The target is the Rap1a immunity protein domain-containing protein from Chromatiaceae.

Target sequence: MTLANLLIVSFCAALAGSASAVESEDLRFDTTEDLYQVCAADPASPAQLACTGFIEATVQYHDGVADRTEMKRLICYPSGATIADGREAFLRWAEDNKDDATLMGEQPVVGLVRSLANAFPCR

Starting minibinder sequence: MDLEEEIALLLFLLRFAYATIPSKEEFKRKFKKVVKSFAKNMNKDEKKEMEKELMKVAKEMGDKEVEKFMKDLMKEVN

A model of the two together, with the target as the first chain:
Amino acid sequence: MTLANLLIVSFCAALAGSASAVESEDLRFDTTEDLYQVCAADPASPAQLACTGFIEATVQYHDGVADRTEMKRLICYPSGATIADGREAFLRWAEDNKDDATLMGEQPVVGLVRSLANAFPCR
Amino acid sequence: MDLEEEIALLLFLLRFAYATIPSKEEFKRKFKKVVKSFAKNMNKDEKKEMEKELMKVAKEMGDKEVEKFMKDLMKEVN
Repeated sequence: MTLANLLIVSFCAALAGSASAVESEDLRFDTTEDLYQVCAADPASPAQLACTGFIEATVQYHDGVADRTEMKRLICYPSGATIADGREAFLRWAEDNKDDATLMGEQPVVGLVRSLANAFPCR
Repeated sequence: MDLEEEIALLLFLLRFAYATIPSKEEFKRKFKKVVKSFAKNMNKDEKKEMEKELMKVAKEMGDKEVEKFMKDLMKEVN
């Protein structure tokens, strides 16, 4: 691993760990609606890293909780499913529910888990 | 989502909020809002099921402050 590779990793980590390094409003999502806007952003936008990182972290945390506790598993990804599949599922769910102020006003992790549980149910 | 799934989501959110919100005061404030929002659509029996499951998890987490908070919250919403 070269010094350049270490600097790139540190730079990305600093950006991910410091909302003040980016205009915070573009990367802040207080509601499911905000997450929808972040995830719907241009694929080349830094917002895509926030979207996919949030989905990855949420799924990993859900899986960890489901594996360690008696909690009913809510999300059952099929073999081969990717985080991009989760993004697509969330976008479809949010579009279908965009006029429901109660659902879209919930915390981002709530809307995300509802959407993933809908698309990838544990049946 | 049925009631069992709604409660599972709430239990997930309890663990998620506890793990991700460093301030106990902010955790309590935010999680209280979540529980009240979920409880708004629940009848008496559904609230009792929610209470049972939330108290079980709060005890399992091993944080006496969270356990007391949850007891007080369940009195408020029931």

All structures are computed models of the binder with its target, and all outcomes are predictions drawn from them, not measurements.

## Candidate 1: position 12

With F to Y at position 12, predicted recognition of the target is about equal to that of the starting design, which remains the current lead. Tyrosine keeps target H62 and M71, trades Y61, V109 and V113 for V65 and L74, and hydrogen-bonds to the K72 backbone. The gains may offset the lost packing.

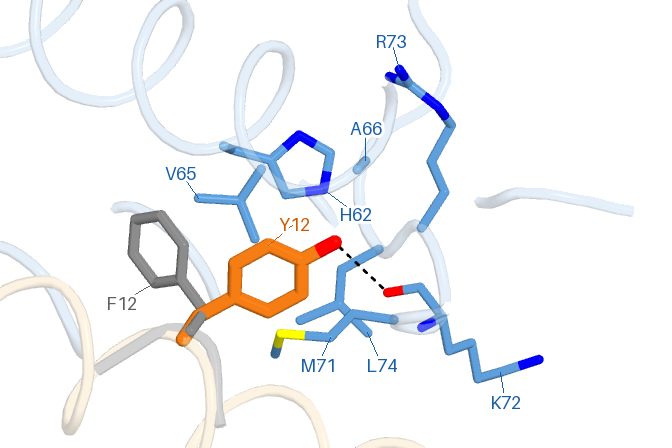
F to Y at position 12, with the old side chain gray, the new one orange, and target residues including H62, M71 and K72 blue. Dashes in these pictures mark polar contacts in a single prediction; the text follows the consensus of the predictions, so the two can differ.

## Candidate 2: position 5

Swapping E to L at position 5 is expected to weaken binding. The glutamate, on the binder's first helix, lies against target K72 and L74. The leucine variant cannot be placed reliably, so its contacts offer no explanation.

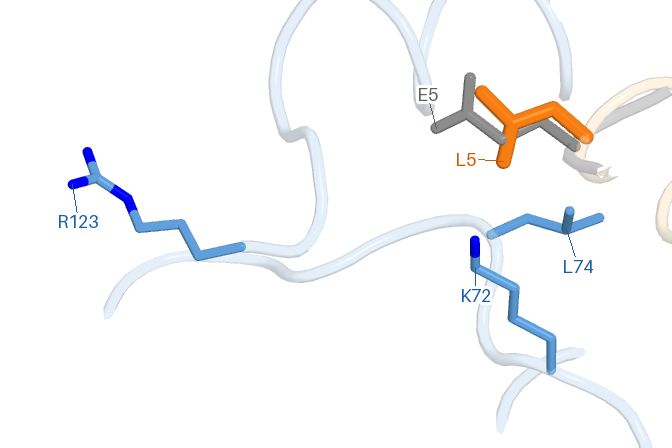
E to L at position 5, with target K72, L74 and R123.

## Candidate 3: position 5

Predicted affinity after E to M at position 5 stands about level with that of the current lead. Methionine keeps the contacts with target K72 and L74, and binder E4 gains a salt bridge to K72. A charge at position 5 thus appears dispensable.

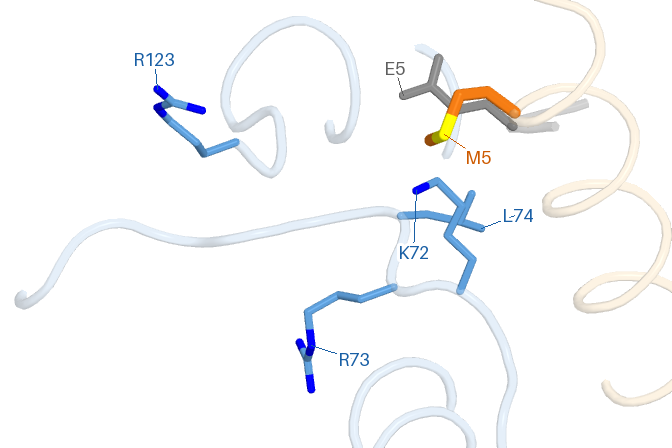
E to M at position 5, with target K72 and L74.

## Candidate 4: position 8

With A to L at position 8, modelled recognition roughly matches that of the current lead. Both side chains meet target K72 and L74. Binder E5 loses its contacts with that pair, perhaps balanced by a new salt bridge from binder E4 to target K72.

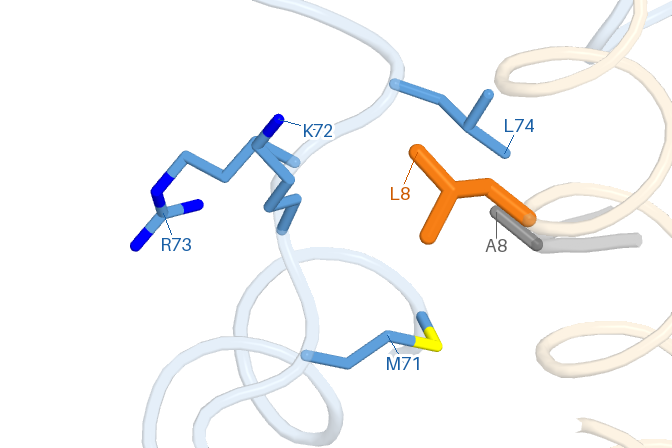
A to L at position 8, beside target M71 through L74.

## Candidate 5: position 56

Swapping K to A at position 56 is expected to leave binding essentially unchanged. It removes a salt bridge between the binder's third helix and target E70, which suggests that this pairing contributes little.

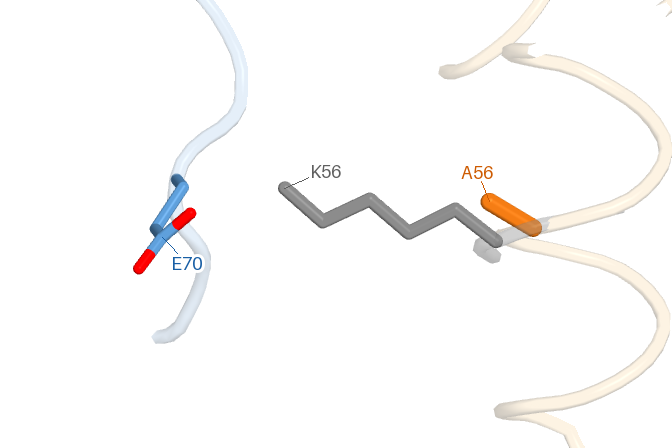
K to A at position 56, with target E70.

## Candidate 6: positions 17 and 34

Predicted affinity after A to M at position 17 and V to L at position 34 stands above that of the current lead. Binder M17 rests against target Q107, where alanine had no lasting contact. On the second helix, position 34 shifts from grazing target Q107 to grazing E106 and V110. Neither swap can be credited alone, and both are carried forward.

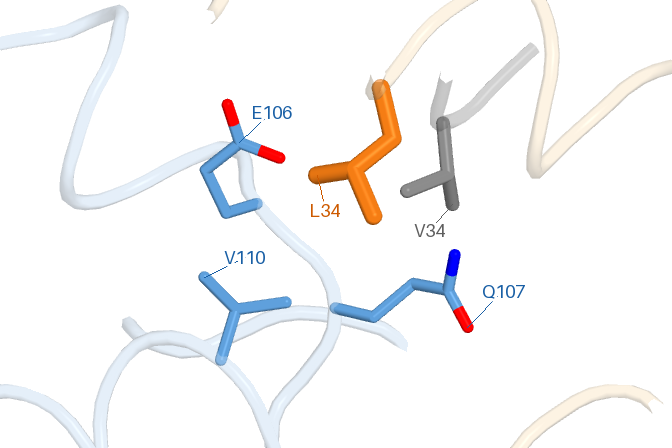
V to L at position 34, with target E106, Q107 and V110.

## Candidate 7: position 12

With F to L at position 12, predicted recognition is poorer than in the current lead. Leucine retains target Y61, H62, M71 and V113 and adds V65, while binder A19 loses target Y61. A flat ring probably fits these aromatic and nonpolar neighbours better than a smaller, branched chain.

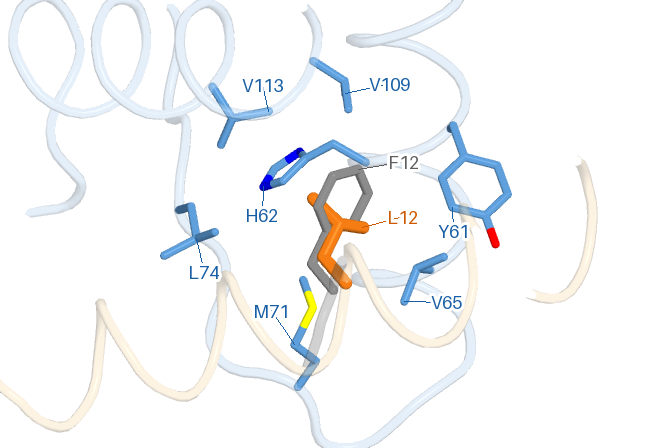
F to L at position 12, among target Y61, H62, M71 and V113.

## Candidate 8: position 8

Swapping A to F at position 8 is expected to weaken binding. Alanine sits against target L74, whereas the phenylalanine variant yields no dependable bound arrangement. The ring may be too large for the space beside this target loop.

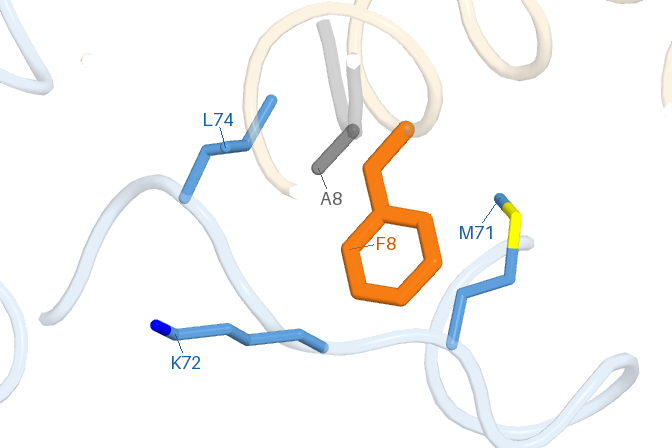
A to F at position 8, with target M71, K72 and L74.

## Candidate 9: position 11

Computed affinity after L to Q at position 11 exceeds that of the current lead, and the swap is kept. Leucine has no persistent target contact, while glutamine brushes target M71 and binder E5 regains target L74. A polar side chain may better suit this edge of the interface.

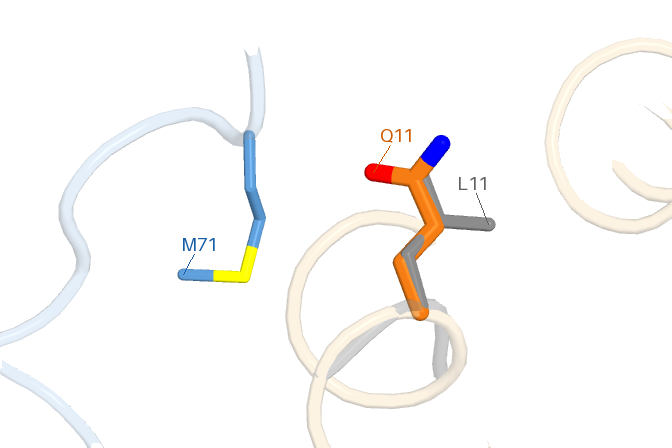
L to Q at position 11, with target M71.

## Candidate 10: position 38

With F to W at position 38, predicted recognition is on a par with the current lead. Phenylalanine skims target E106, V110 and R114 from the second helix. Tryptophan hydrogen-bonds to E106 and leans on R114, but these closer contacts bring no evident benefit, and the swap is not kept.

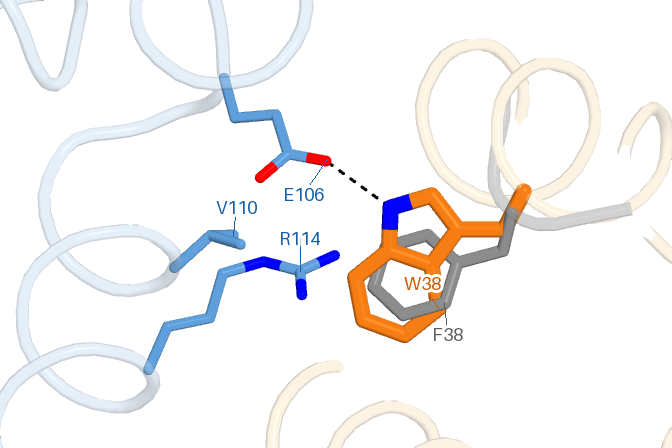
F to W at position 38, with target E106, V110 and R114.

## Candidate 11: position 17

Swapping M to V at position 17 is expected to strengthen binding, and this candidate becomes the current lead. Methionine's packing against target Q107 dwindles to a glancing touch. The contacts do not explain the gain, though they suggest that bulk is unnecessary here.

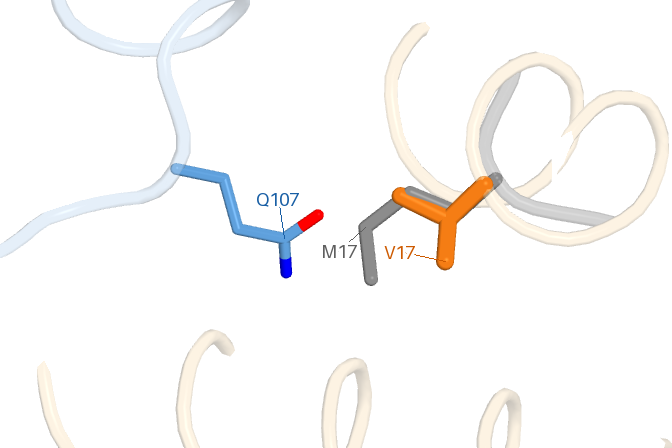
M to V at position 17, with target Q107.

## Candidate 12: position 12

Predicted affinity after F to R at position 12 falls far below that of the current lead. Phenylalanine nestles among target Y61, H62, M71, V109 and V113, whereas the arginine variant has no reliable placement. Burying a charge in this largely nonpolar pocket is probably costly.

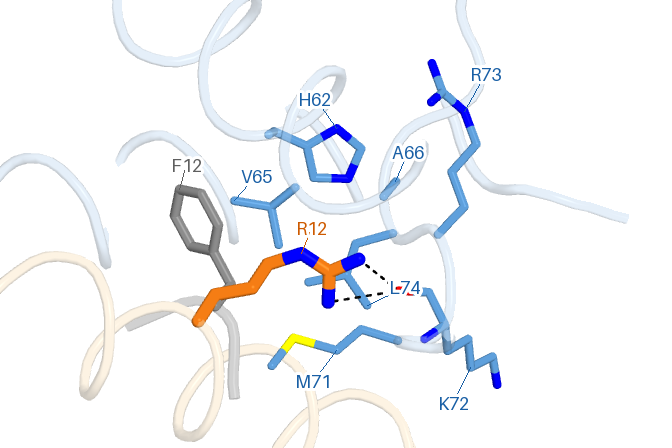
F to R at position 12, with target H62, V65, M71 and L74.

## Candidate 13: position 11

With Q to F at position 11, modelled recognition is far poorer than in the current lead. Where glutamine only brushes target M71, the ring engages V65, T69 and M71, and binder F38 loses target R114. Added contact does not help, consistent with a preference for polarity at position 11.

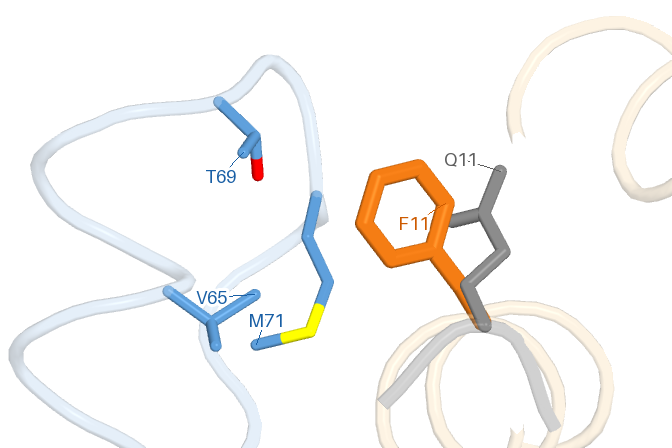
Q to F at position 11, with target V65, T69 and M71.

## Candidate 14: position 34

Swapping L to N at position 34 is expected to leave binding much the same, and leucine stays. Both side chains make only marginal contact with target Q107 and V110, which may explain the tolerance for such different chemistry.

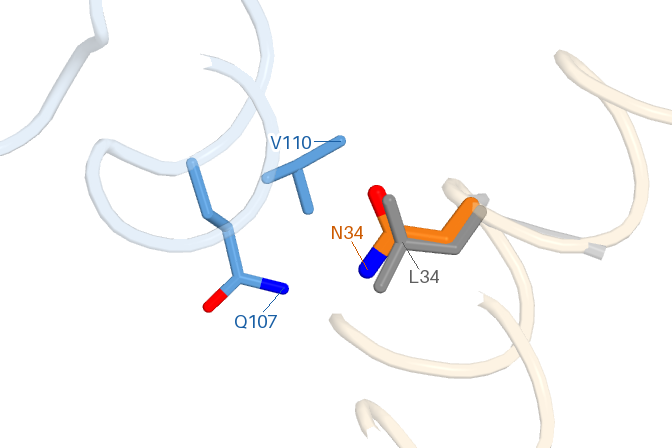
L to N at position 34, with target Q107 and V110.

## Candidate 15: position 12

Predicted affinity after F to L at position 12, now alongside binder Q11 and V17, stands far below that of the current lead. Leucine again picks up target V65, and this time gives up V109. The repeated result supports a need for an aromatic ring.

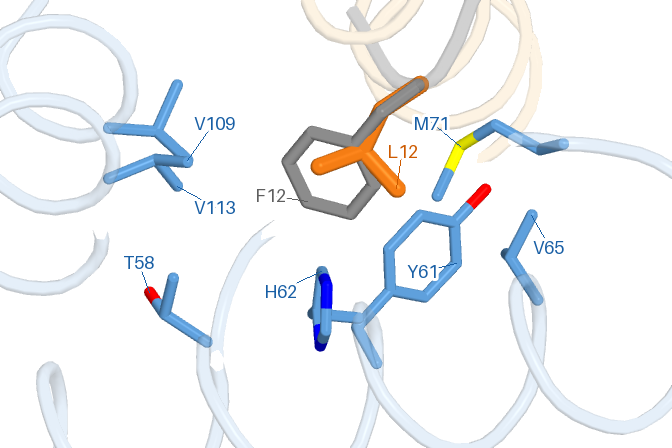
F to L at position 12, with target Y61, V65, V109 and V113.

## Candidate 16: position 8

With A to L at position 8, predicted recognition is poorer than in the current lead, although the same swap is neutral in the starting design. Leucine adds target K72 to alanine's L74 contact, but binder E5 loses both and binder F12 loses target V109. The bulk may displace its neighbours, this time without a new salt bridge from binder E4.

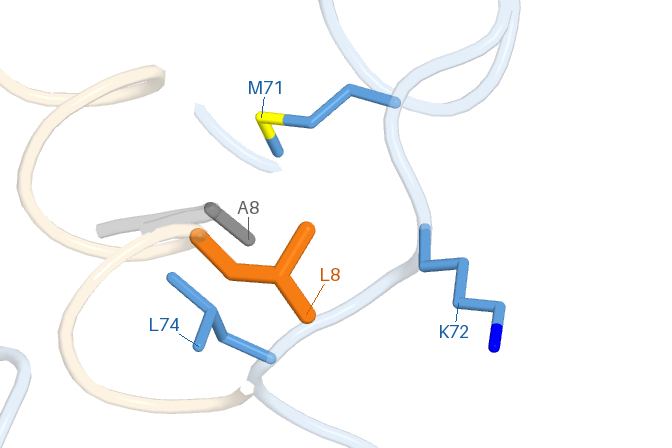
A to L at position 8, with target M71, K72 and L74.

## Candidate 17: position 5

Swapping E to D at position 5 is expected to have little effect on binding, and glutamate stays. The shorter acid replaces packing against target K72 and L74 with a salt bridge to K72, apparently an even trade.

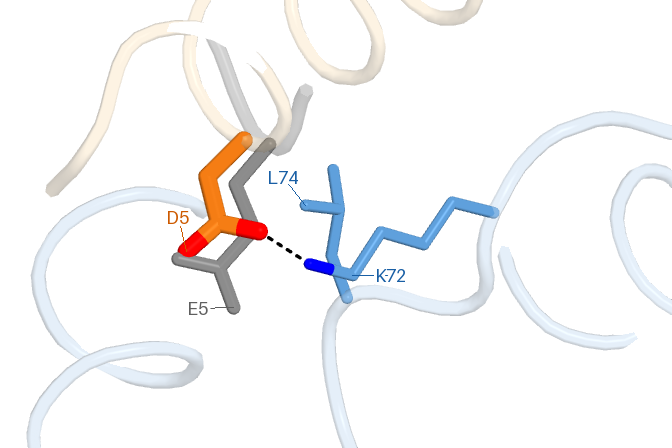
E to D at position 5, with target K72 and L74.

## Candidate 18: position 13

Computed affinity after L to A at position 13 stands above that of the current lead, and the swap is carried forward. Leucine presses on target V109 and V110, while alanine scarcely reaches V110. Binder R15 loses its hydrogen bond to target Y61, but binder L9 gains target V110, binder F12 gains target T58, and binder K30 forms a salt bridge with target D30. The smaller side chain may let its neighbours settle closer.

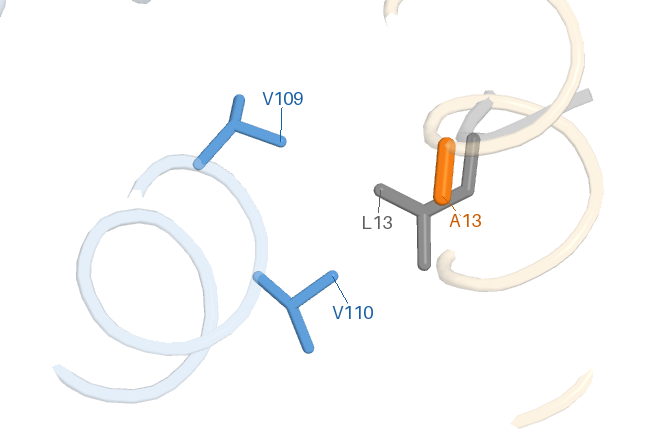
L to A at position 13, with target V109 and V110.

## Candidate 19: position 17

With V to D at position 17, predicted recognition improves over the current lead, and the swap is kept. Aspartate turns valine's faint contact with target Q107 into a hydrogen bond, and binder R15 recovers its backbone hydrogen bond with target Y61. A carboxylate plausibly suits the polar glutamine better than a hydrocarbon does.

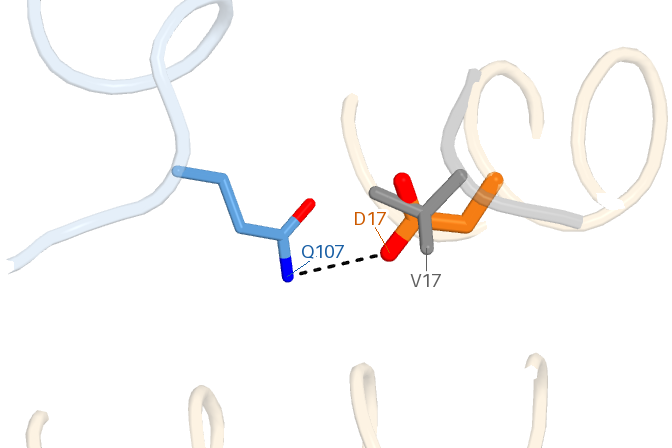
V to D at position 17, with target Q107.

## Final design and target preferences

Candidate 19 is the best overall, with predicted binding far better than that of the start. It carries L to Q at position 11, L to A at position 13, A to D at position 17 and V to L at position 34, and its interface is modelled with confidence.

Final sequence: MDLEEEIALLQFALRFDYATIPSKEEFKRKFKKLVKSFAKNMNKDEKKEMEKELMKVAKEMGDKEVEKFMKDLMKEVN

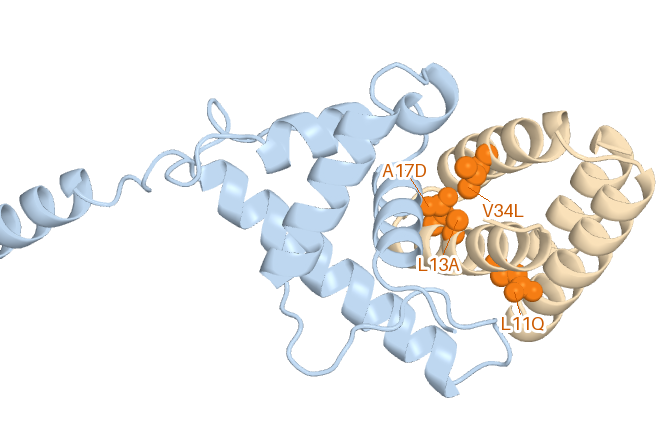
The final complex, with the target pale blue, the binder pale orange, and side chains that differ from the start as orange spheres.

The predictions favor an interface carried by the binder's first helix. Position 12 needs an aromatic ring, with phenylalanine lying among target T58, Y61, H62, M71, V109 and V113. Binder L9 and F16 extend this nonpolar patch, binder E6 pairs with target R114, and binder R15 bonds to target Y61, although none of these is varied here.

Around that core, the predictions favor alanine at binder positions 8 and 13, polar glutamine at 11, and aspartate at 17 to hydrogen-bond with target Q107. Binder positions 34, 38 and 56 tolerate the single swaps tried, and position 5 accepts glutamate, aspartate or methionine. The choices to avoid are leucine at 5, bulk at 8, phenylalanine at 11, and leucine or arginine at 12.